# Minibinder variants against a Patescibacteria HTH luxR-type domain-containing protein

Target sequence: MIREIDRGEGGRTWYETVHGTSVRVTDSGSSLILTLQQLRILKLVLSHLKIREIARSLGIKPRSVQTSLYLAIEGNKELLGDIGEQRAFYLAVQAQIRGWLEDEFIYLMEEHLRAAKGKSN

Starting binder: MSEEEEKKLVEELLEELKKIVEEIVKKGRLLSDSDVNELIRKAQEYFEKNGIDSKKLFSELISKLRRIIKAEEAKLIRAQQ

Computed backbone of the complex, before any changes:
């Protein structure tokens, strides 16, 4: 289900739940597309945590963090261009300028995921 | 360059970016993705020009800029109600 998020502008940001397992966040005027897990990881990238620190903070394996970052970068490659080794940081910047890495926003996306899972029974 | 000098330059950049946001909102519209990308590009160019390579300062700038954008757009939305 695709839902519009009211940010006081009448609906530039959308989310969708994918089979009760993840939330995708998109901007209707942009090609930036990220999942909830990617937002959690990028928030910690913006806070300058390294792969192992991010993994420990989220309770997942370091390889899972690496895979998630790889997929986030590949999924937004057109936006990122050839920025080089700073791609994860730049992607985090792109998400945060839109407010997607704020605690309140991530909490809202988590609530939508929980609601979707409750319905999928 | 000292950390204090870098912080001063970043604060000057922030004031410049704020003026750009204010001018856009004065025209009666919200910032587009193109507007946002331009602000980020200007910030990157300013850091490069002045030899500022601190990711921490860049992250702090982006957080402050986001709050400015939100505040200015909120003023516009209220004025249109």
């Amino acid at each position: 289900m695709i839902r519009e998020i009211d940010r006081g502008e009448g609906g530039r940001t959308w989310y969708e739940t994918v089979h009760g397992t993840s939330v995708r966040v998109t901007d209707s005027g942009s090609s930036l597309i990220l999942t909830l897990q990617q937002l959690r990881i990028l928030k910690l990238v913006l806070s300058h945590l390294k792969i192992r620190e991010i993994a420990r903070s989220l309770g997942i394996k370091p390889r899972s963090v690496q895979t998630s970052l790889y997929l986030a970068i590949e999924g937004n490659k057109e936006l990122l261009g050839d920025i080089g080794e700073q791609r994860a940081f730049y992607l985090a910047v792109q998400a945060q300028i839109r407010g997607w890495l704020e605690d309140e926003f991530i909490y809202l996306m988590e609530e939508h995921l929980r609601a979707a899972k409750g319905k999928s029974n | 360059m000292s950390e204090e000098e870098e912080k001063k330059l970043v604060e000057e950049l922030l004031e410049e970016l704020k003026k750009i946001v204010e001018e856009i909102v004065k025209k009666g519209r919200l910032l587009s993705d193109s507007d946002v990308n331009e602000l980020i590009r200007k910030a990157q160019e300013y850091f490069e020009k002045n030899g500022i390579d601190s990711k921490k300062l860049f992250s702090e700038l982006i957080s402050k800029l986001r709050r400015i954008i939100k505040a200015e757009e909120a003023k516009l939305i209220r004025a249109q109600q």

All structures and binding changes described here were computational predictions, not experimental observations.

## Where binder helices 2 and 3 met the target

The first variant was Val36Arg/Ile62Thr. In the starting binder, Val36 on helix 2 lay against target Ile97, and Ile62 on helix 3 against target Val93, Gln96 and Ile97. The mutant was expected to bind far less avidly than the reference, meaning the best design so far. No reliable complex emerged. Placing polar groups against a largely nonpolar patch was a plausible cause, though neither substitution was tested alone.

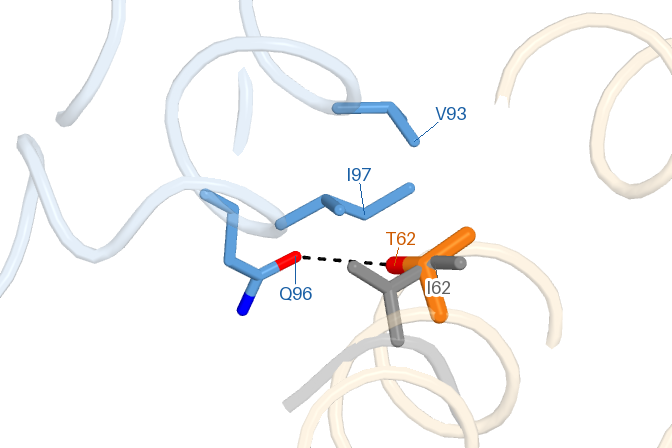
Ile62Thr beside target Val93, Gln96 and Ile97, with the old side chain gray, the new one orange and target residues blue. Only one of the repeated predictions is pictured each time, with dashes for its possible hydrogen bonds; the discussion ignores those that don't recur across predictions.

Ile40Val/Ser59Thr changed binder Ile40, which touched target Tyr90, Val93 and Ile97, and binder Ser59, which touched target Leu46. The pair was predicted to enhance affinity and became the reference. Val40 kept Tyr90 and Val93, while Thr59 hydrogen-bonded to the Leu46 backbone. The binder also shifted, bringing its Asp33 and Val36 to target Gln94. The smaller valine may have allowed a better seating, or the new hydrogen bond may have helped.

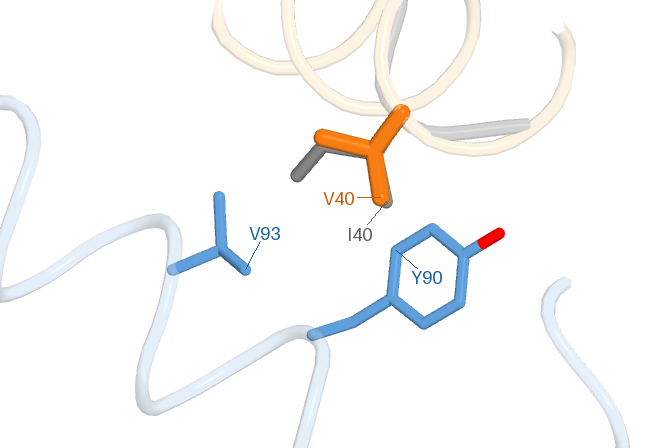
Ile40Val with target Tyr90 and Val93, the old binder overlaid on the new pose.

Asn37Gln lengthened a binder side chain that hydrogen-bonded to target Gln94 and the Leu79 backbone and rested on Ile83 and Tyr90. Its modelled affinity was lower than that of the reference. Gln37 only packed against Leu79, and the binder moved, its Asp33 and Val36 leaving Gln94. The extra methylene probably carried the amide past its partners.

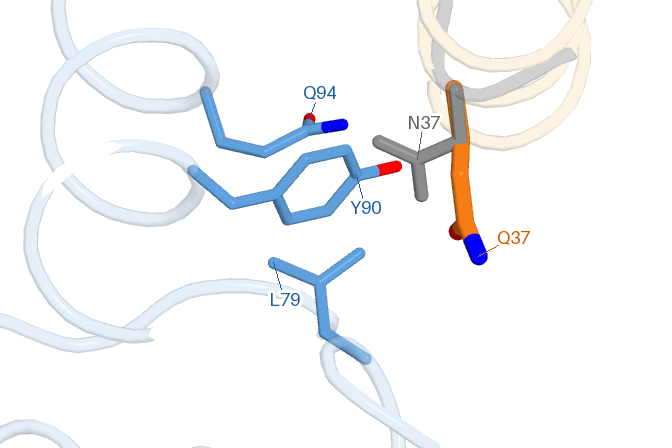
Asn37Gln with target Leu79, Tyr90 and Gln94, the old binder overlaid on the new pose.

Ile62Glu replaced a binder residue that sat on target Val93. Predicted binding was greatly diminished, and the variant could not be placed on the target with any certainty. Burying a carboxylate against valine would strip it of water without supplying a partner, which likely explained the loss.

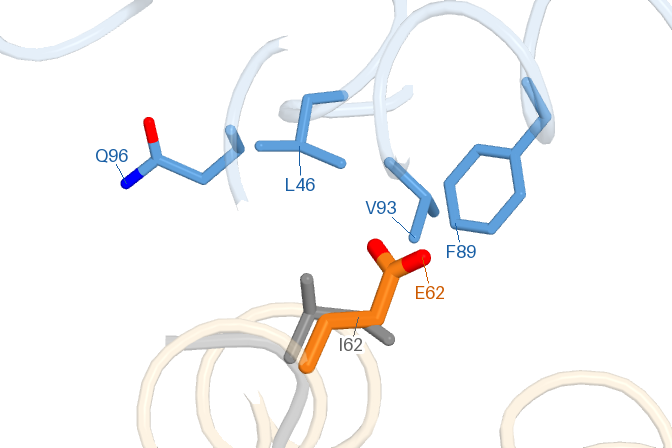
Ile62Glu near target Leu46, Phe89, Val93 and Gln96, the variant overlaid on the earlier design's pose.

Val40Gly/Ile77Phe altered binder Val40, in contact with target Tyr90 and Val93, and binder Ile77, which had no consistent partner. The computed call was much worse. Gly40 only grazed Tyr90, binder Asn37 also lost that ring, and Phe77 reached target Gly10. Glycine leaves a cavity and tends to destabilize helices, making it the likelier culprit, although it was not isolated.

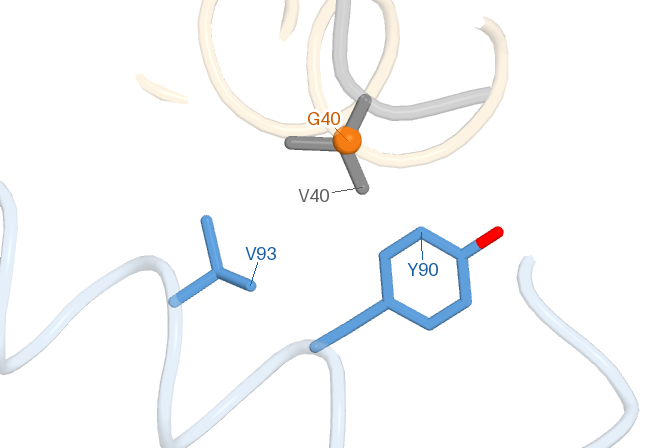
Val40Gly with target Tyr90 and Val93.

## Along binder helix 3

In Arg66Leu/Ile69Thr, the original binder Arg66 had hydrogen-bonded to the backbone of target Gln96 and lain along Ile97 and Gly99, while binder Ile69 had brushed Ile97. Next to the reference, the variant was predicted to bind far worse, and it gave no dependable pose. Leucine could not supply arginine's hydrogen bond, and threonine offered Ile97 less nonpolar cover. Either could have mattered.

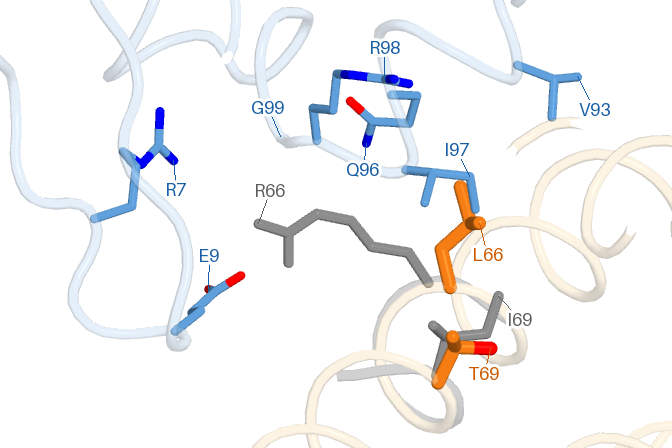
Arg66Leu/Ile69Thr near target Arg7, Glu9, Val93 and Gln96 to Gly99, the variant overlaid on the earlier design's pose.

Arg66Lys changed the same binder arginine alone and retained its charge. The mutant was expected to bind less avidly than the reference. Lys66 kept target Ile97 and formed a salt bridge with Glu102, but lost Gly99 and the Gln96 backbone bond. Positive charge was apparently not enough, and the reach and hydrogen bonding of the guanidinium group seemed to count.

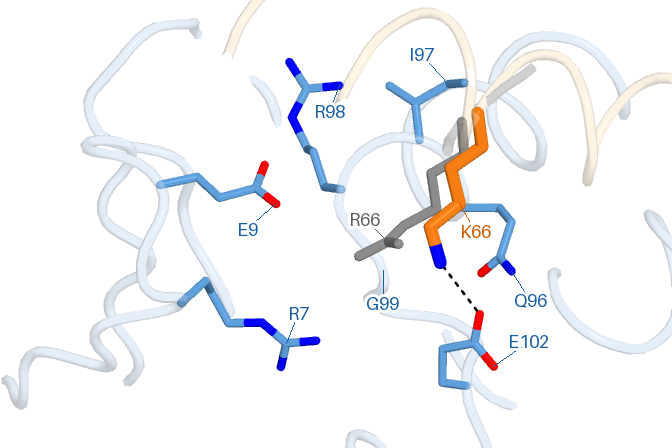
Arg66Lys with target Arg7, Glu9, Gln96 to Gly99 and Glu102.

Ile77Leu exchanged isomers near the end of helix 3, where the binder held no stable contact. The change was roughly affinity-neutral in the model and was not kept. Leu77 skimmed target Glu9 and Gly10, probably too lightly to matter.

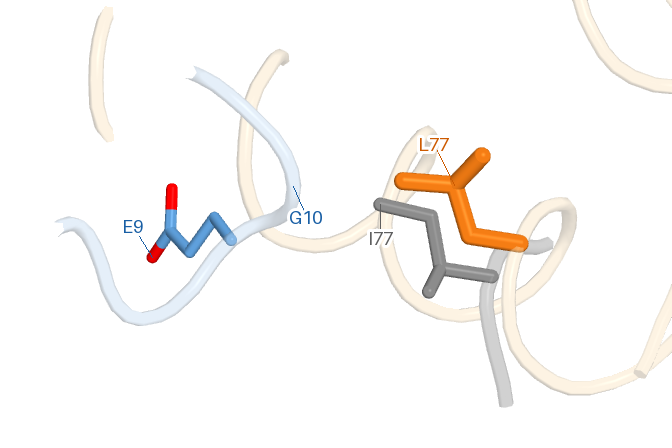
Ile77Leu with target Glu9 and Gly10.

Lys55Tyr/Thr59Leu replaced binder Lys55, which leaned on target His48, and binder Thr59, which bonded to the target Leu46 backbone. Predicted affinity was lower than that of the reference. Tyr55 still met His48 and Leu59 packed against Leu46, but the hydrogen bond there was gone, as was the one from binder Arg66 to target Gln96. Added nonpolar bulk seemed a poor trade for those bonds, though the substitutions' shares were unknown.

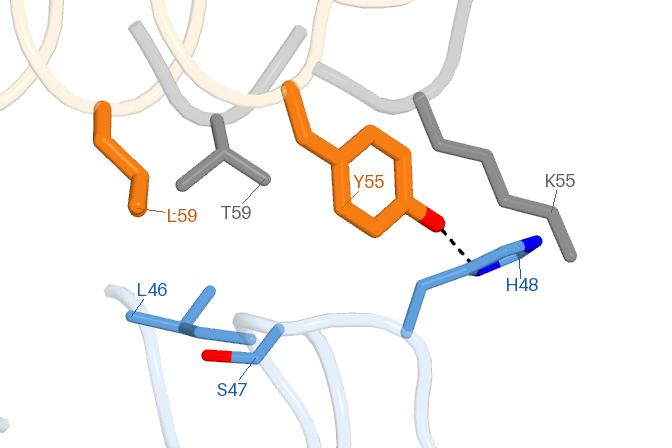
Lys55Tyr/Thr59Leu with target Leu46, Ser47 and His48.

## The face of binder helix 2

Asn37Tyr put an aromatic ring where the binder's asparagine had linked target Leu79 and Gln94. Modelled binding was sharply diminished. Tyr37 retained a hydrogen bond to the Leu79 backbone but none to Gln94. Binder Asp33 and Val36 also lost Gln94, and binder Val40 lost target Tyr90, suggesting that the ring disturbed the seating of the helix.

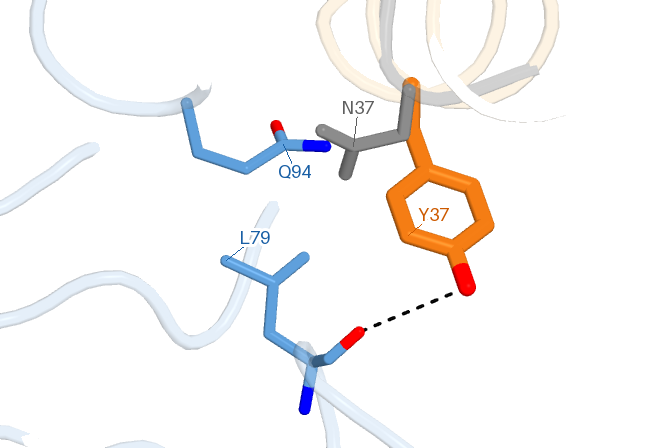
Asn37Tyr with target Leu79 and Gln94, the old binder overlaid on the new pose.

Asn37Ala/Ile77Leu truncated that same hydrogen-bonding asparagine and repeated the swap at the binder's unengaged position 77. The predicted call was far worse. Ala37 scarcely reached target Leu79 and Gln94, binder Gln44 lost its bond to target Gln86, and Leu77 found no lasting partner. Since Ile77Leu alone had been about neutral, the alanine probably caused the drop. Longer, bulkier and smaller replacements had all fallen short, so asparagine's length and amide both appeared to suit this site.

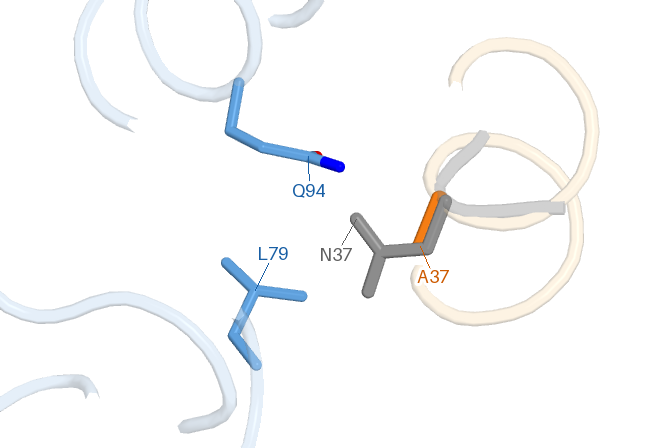
Asn37Ala with target Leu79 and Gln94, the old binder overlaid on the new pose.

Gln44Phe replaced a binder glutamine that hydrogen-bonded to target Gln86 and Tyr90 and packed against the latter. Next to the reference, the variant was predicted to bind better, and it was carried forward. Phe44 lay against target Ile83 and Tyr90, and the pose shifted so that binder Val40 met target Gln94. Covering nonpolar surface with a ring was probably worth more than the glutamine's hydrogen bonds, which had to compete with water.

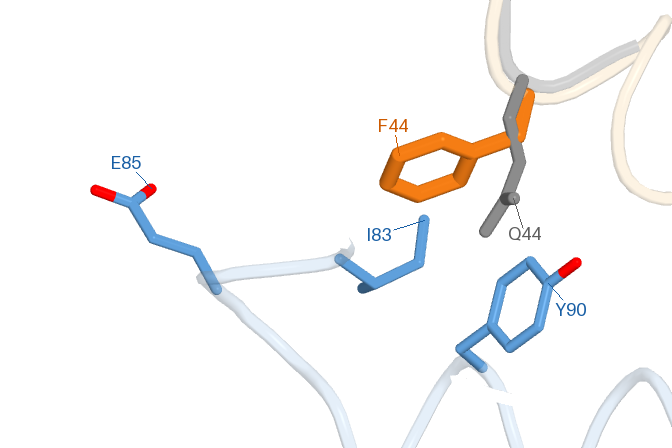
Gln44Phe with target Ile83, Glu85 and Tyr90, the old binder overlaid on the new pose.

Phe44Ile/Ile62Val shrank binder Phe44, on target Ile83 and Tyr90, and binder Ile62, on target Val93 and Ile97. The mutant was expected to bind less avidly than the reference. Ile44 held only Tyr90, Val62 traded Ile97 for Gln96, and binder Val40 lost target Gln94 and Ile97. Both new residues were hydrophobic, so poorer filling of the interface was the likely reason, at one site or both.

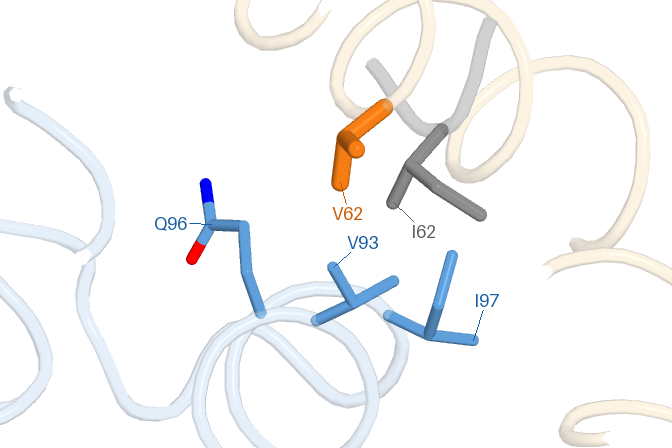
Ile62Val with target Val93, Gln96 and Ile97.

Val36Lys/Arg41Asp changed binder Val36, which touched target Ile97 and Arg98, and binder Arg41, which bonded to the target Leu80 backbone and formed a salt bridge with Asp82. The pair was computed to enhance affinity and became the reference. Lys36 packed against Arg98, and Asp41 hydrogen-bonded to target Tyr90. Binder Phe44 moved from target Ile83 onto Phe89 and Val93, and binder Thr59 regained its bond to the target Leu46 backbone. This repacking may have outweighed the lost salt bridge, but neither substitution could be credited alone. Position 36 evidently could accept a positive charge in this setting.

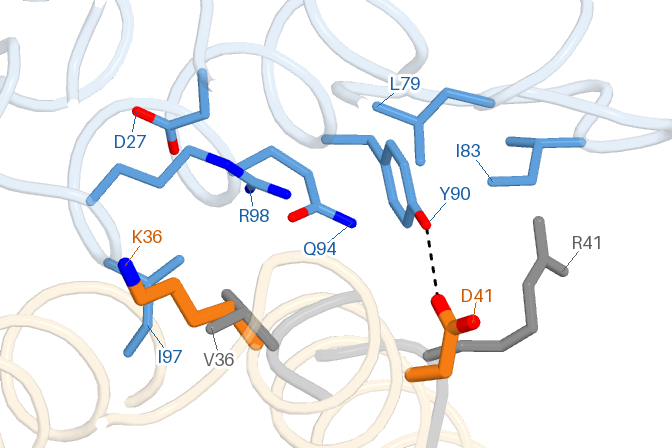
Val36Lys/Arg41Asp with target Asp27, Leu79, Ile83, Tyr90, Gln94, Ile97 and Arg98.

## The rim of the interface

Lys70Leu/Ala74Ile replaced binder Lys70, salt-bridged to target Glu104, and binder Ala74, which had no regular partner. Predicted affinity was about the same as that of the reference, which stayed in place. Neither new side chain engaged the target, and binder Arg66 lost a salt bridge it had by then formed with target Glu102. These peripheral charge pairs seemed to contribute little, perhaps because water screened them.

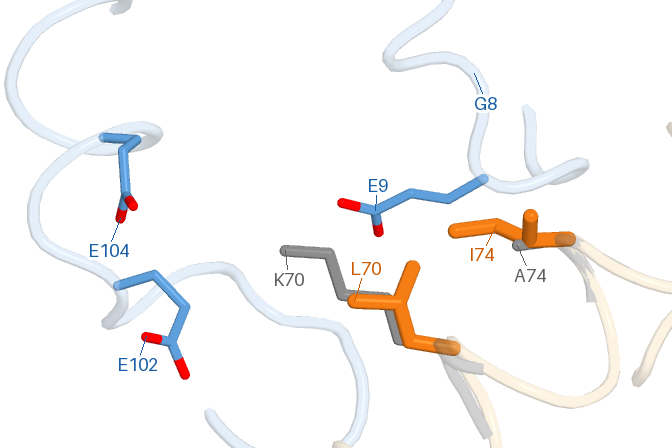
Lys70Leu/Ala74Ile with target Gly8, Glu9, Glu102 and Glu104.

Leu30Phe enlarged a binder loop residue that lightly touched target Gly10 and Arg12. Modelled binding was essentially preserved, and the substitution was not kept. Phe30 settled against target Glu9 and Gly10, but this polar loop presumably offered a ring little to bury.

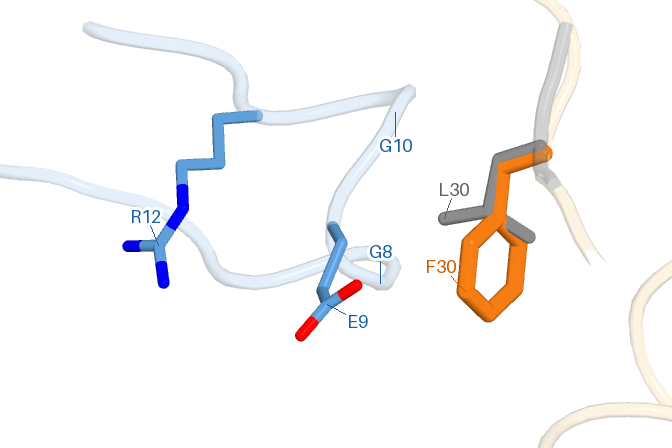
Leu30Phe with target Gly8, Glu9, Gly10 and Arg12.

## The resulting complex

The best design carried Val36Lys/Ile40Val/Arg41Asp/Gln44Phe/Ser59Thr. It was predicted to bind far better than the starting binder, with a confidently modelled interface.

Final binder: MSEEEEKKLVEELLEELKKIVEEIVKKGRLLSDSDKNELVDKAFEYFEKNGIDSKKLFTELISKLRRIIKAEEAKLIRAQQ

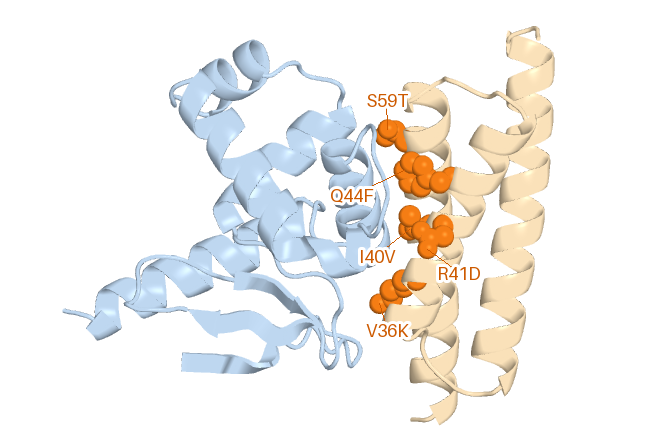
The whole final complex, with the target pale blue, the binder pale orange and side chains that differ from the start as orange spheres.

## What this target wants from a binder

The predictions favored close nonpolar packing on the target helix bearing Phe89, Tyr90, Val93 and Ile97. The binder supplied it with a compact valine at 40, an aromatic ring at 44 and isoleucine at 62, alongside Phe58, Leu65 and Ile69.

Around that core, they favored polar side chains of the right reach. Binder Asn37 outperformed every replacement tried, although its hydrogen-bond partner in the final pose was target Arg98. Arginine was preferred to lysine at 66, beside target Ile97 and Gly99. Binder Thr59 and Asp41 bonded to the target's Leu46 backbone and Tyr90, respectively, but each arrived with another substitution, leaving its own value uncertain.

The predictions argued against a negative charge at binder position 62 and against resizing Asn37. Less directly, from paired substitutions, they disfavored glycine at 40, smaller side chains at 44 and 62, and bulk at 55 and 59. The hydrophobic substitutions at rim positions 30, 70, 74 and 77 brought no predicted gain.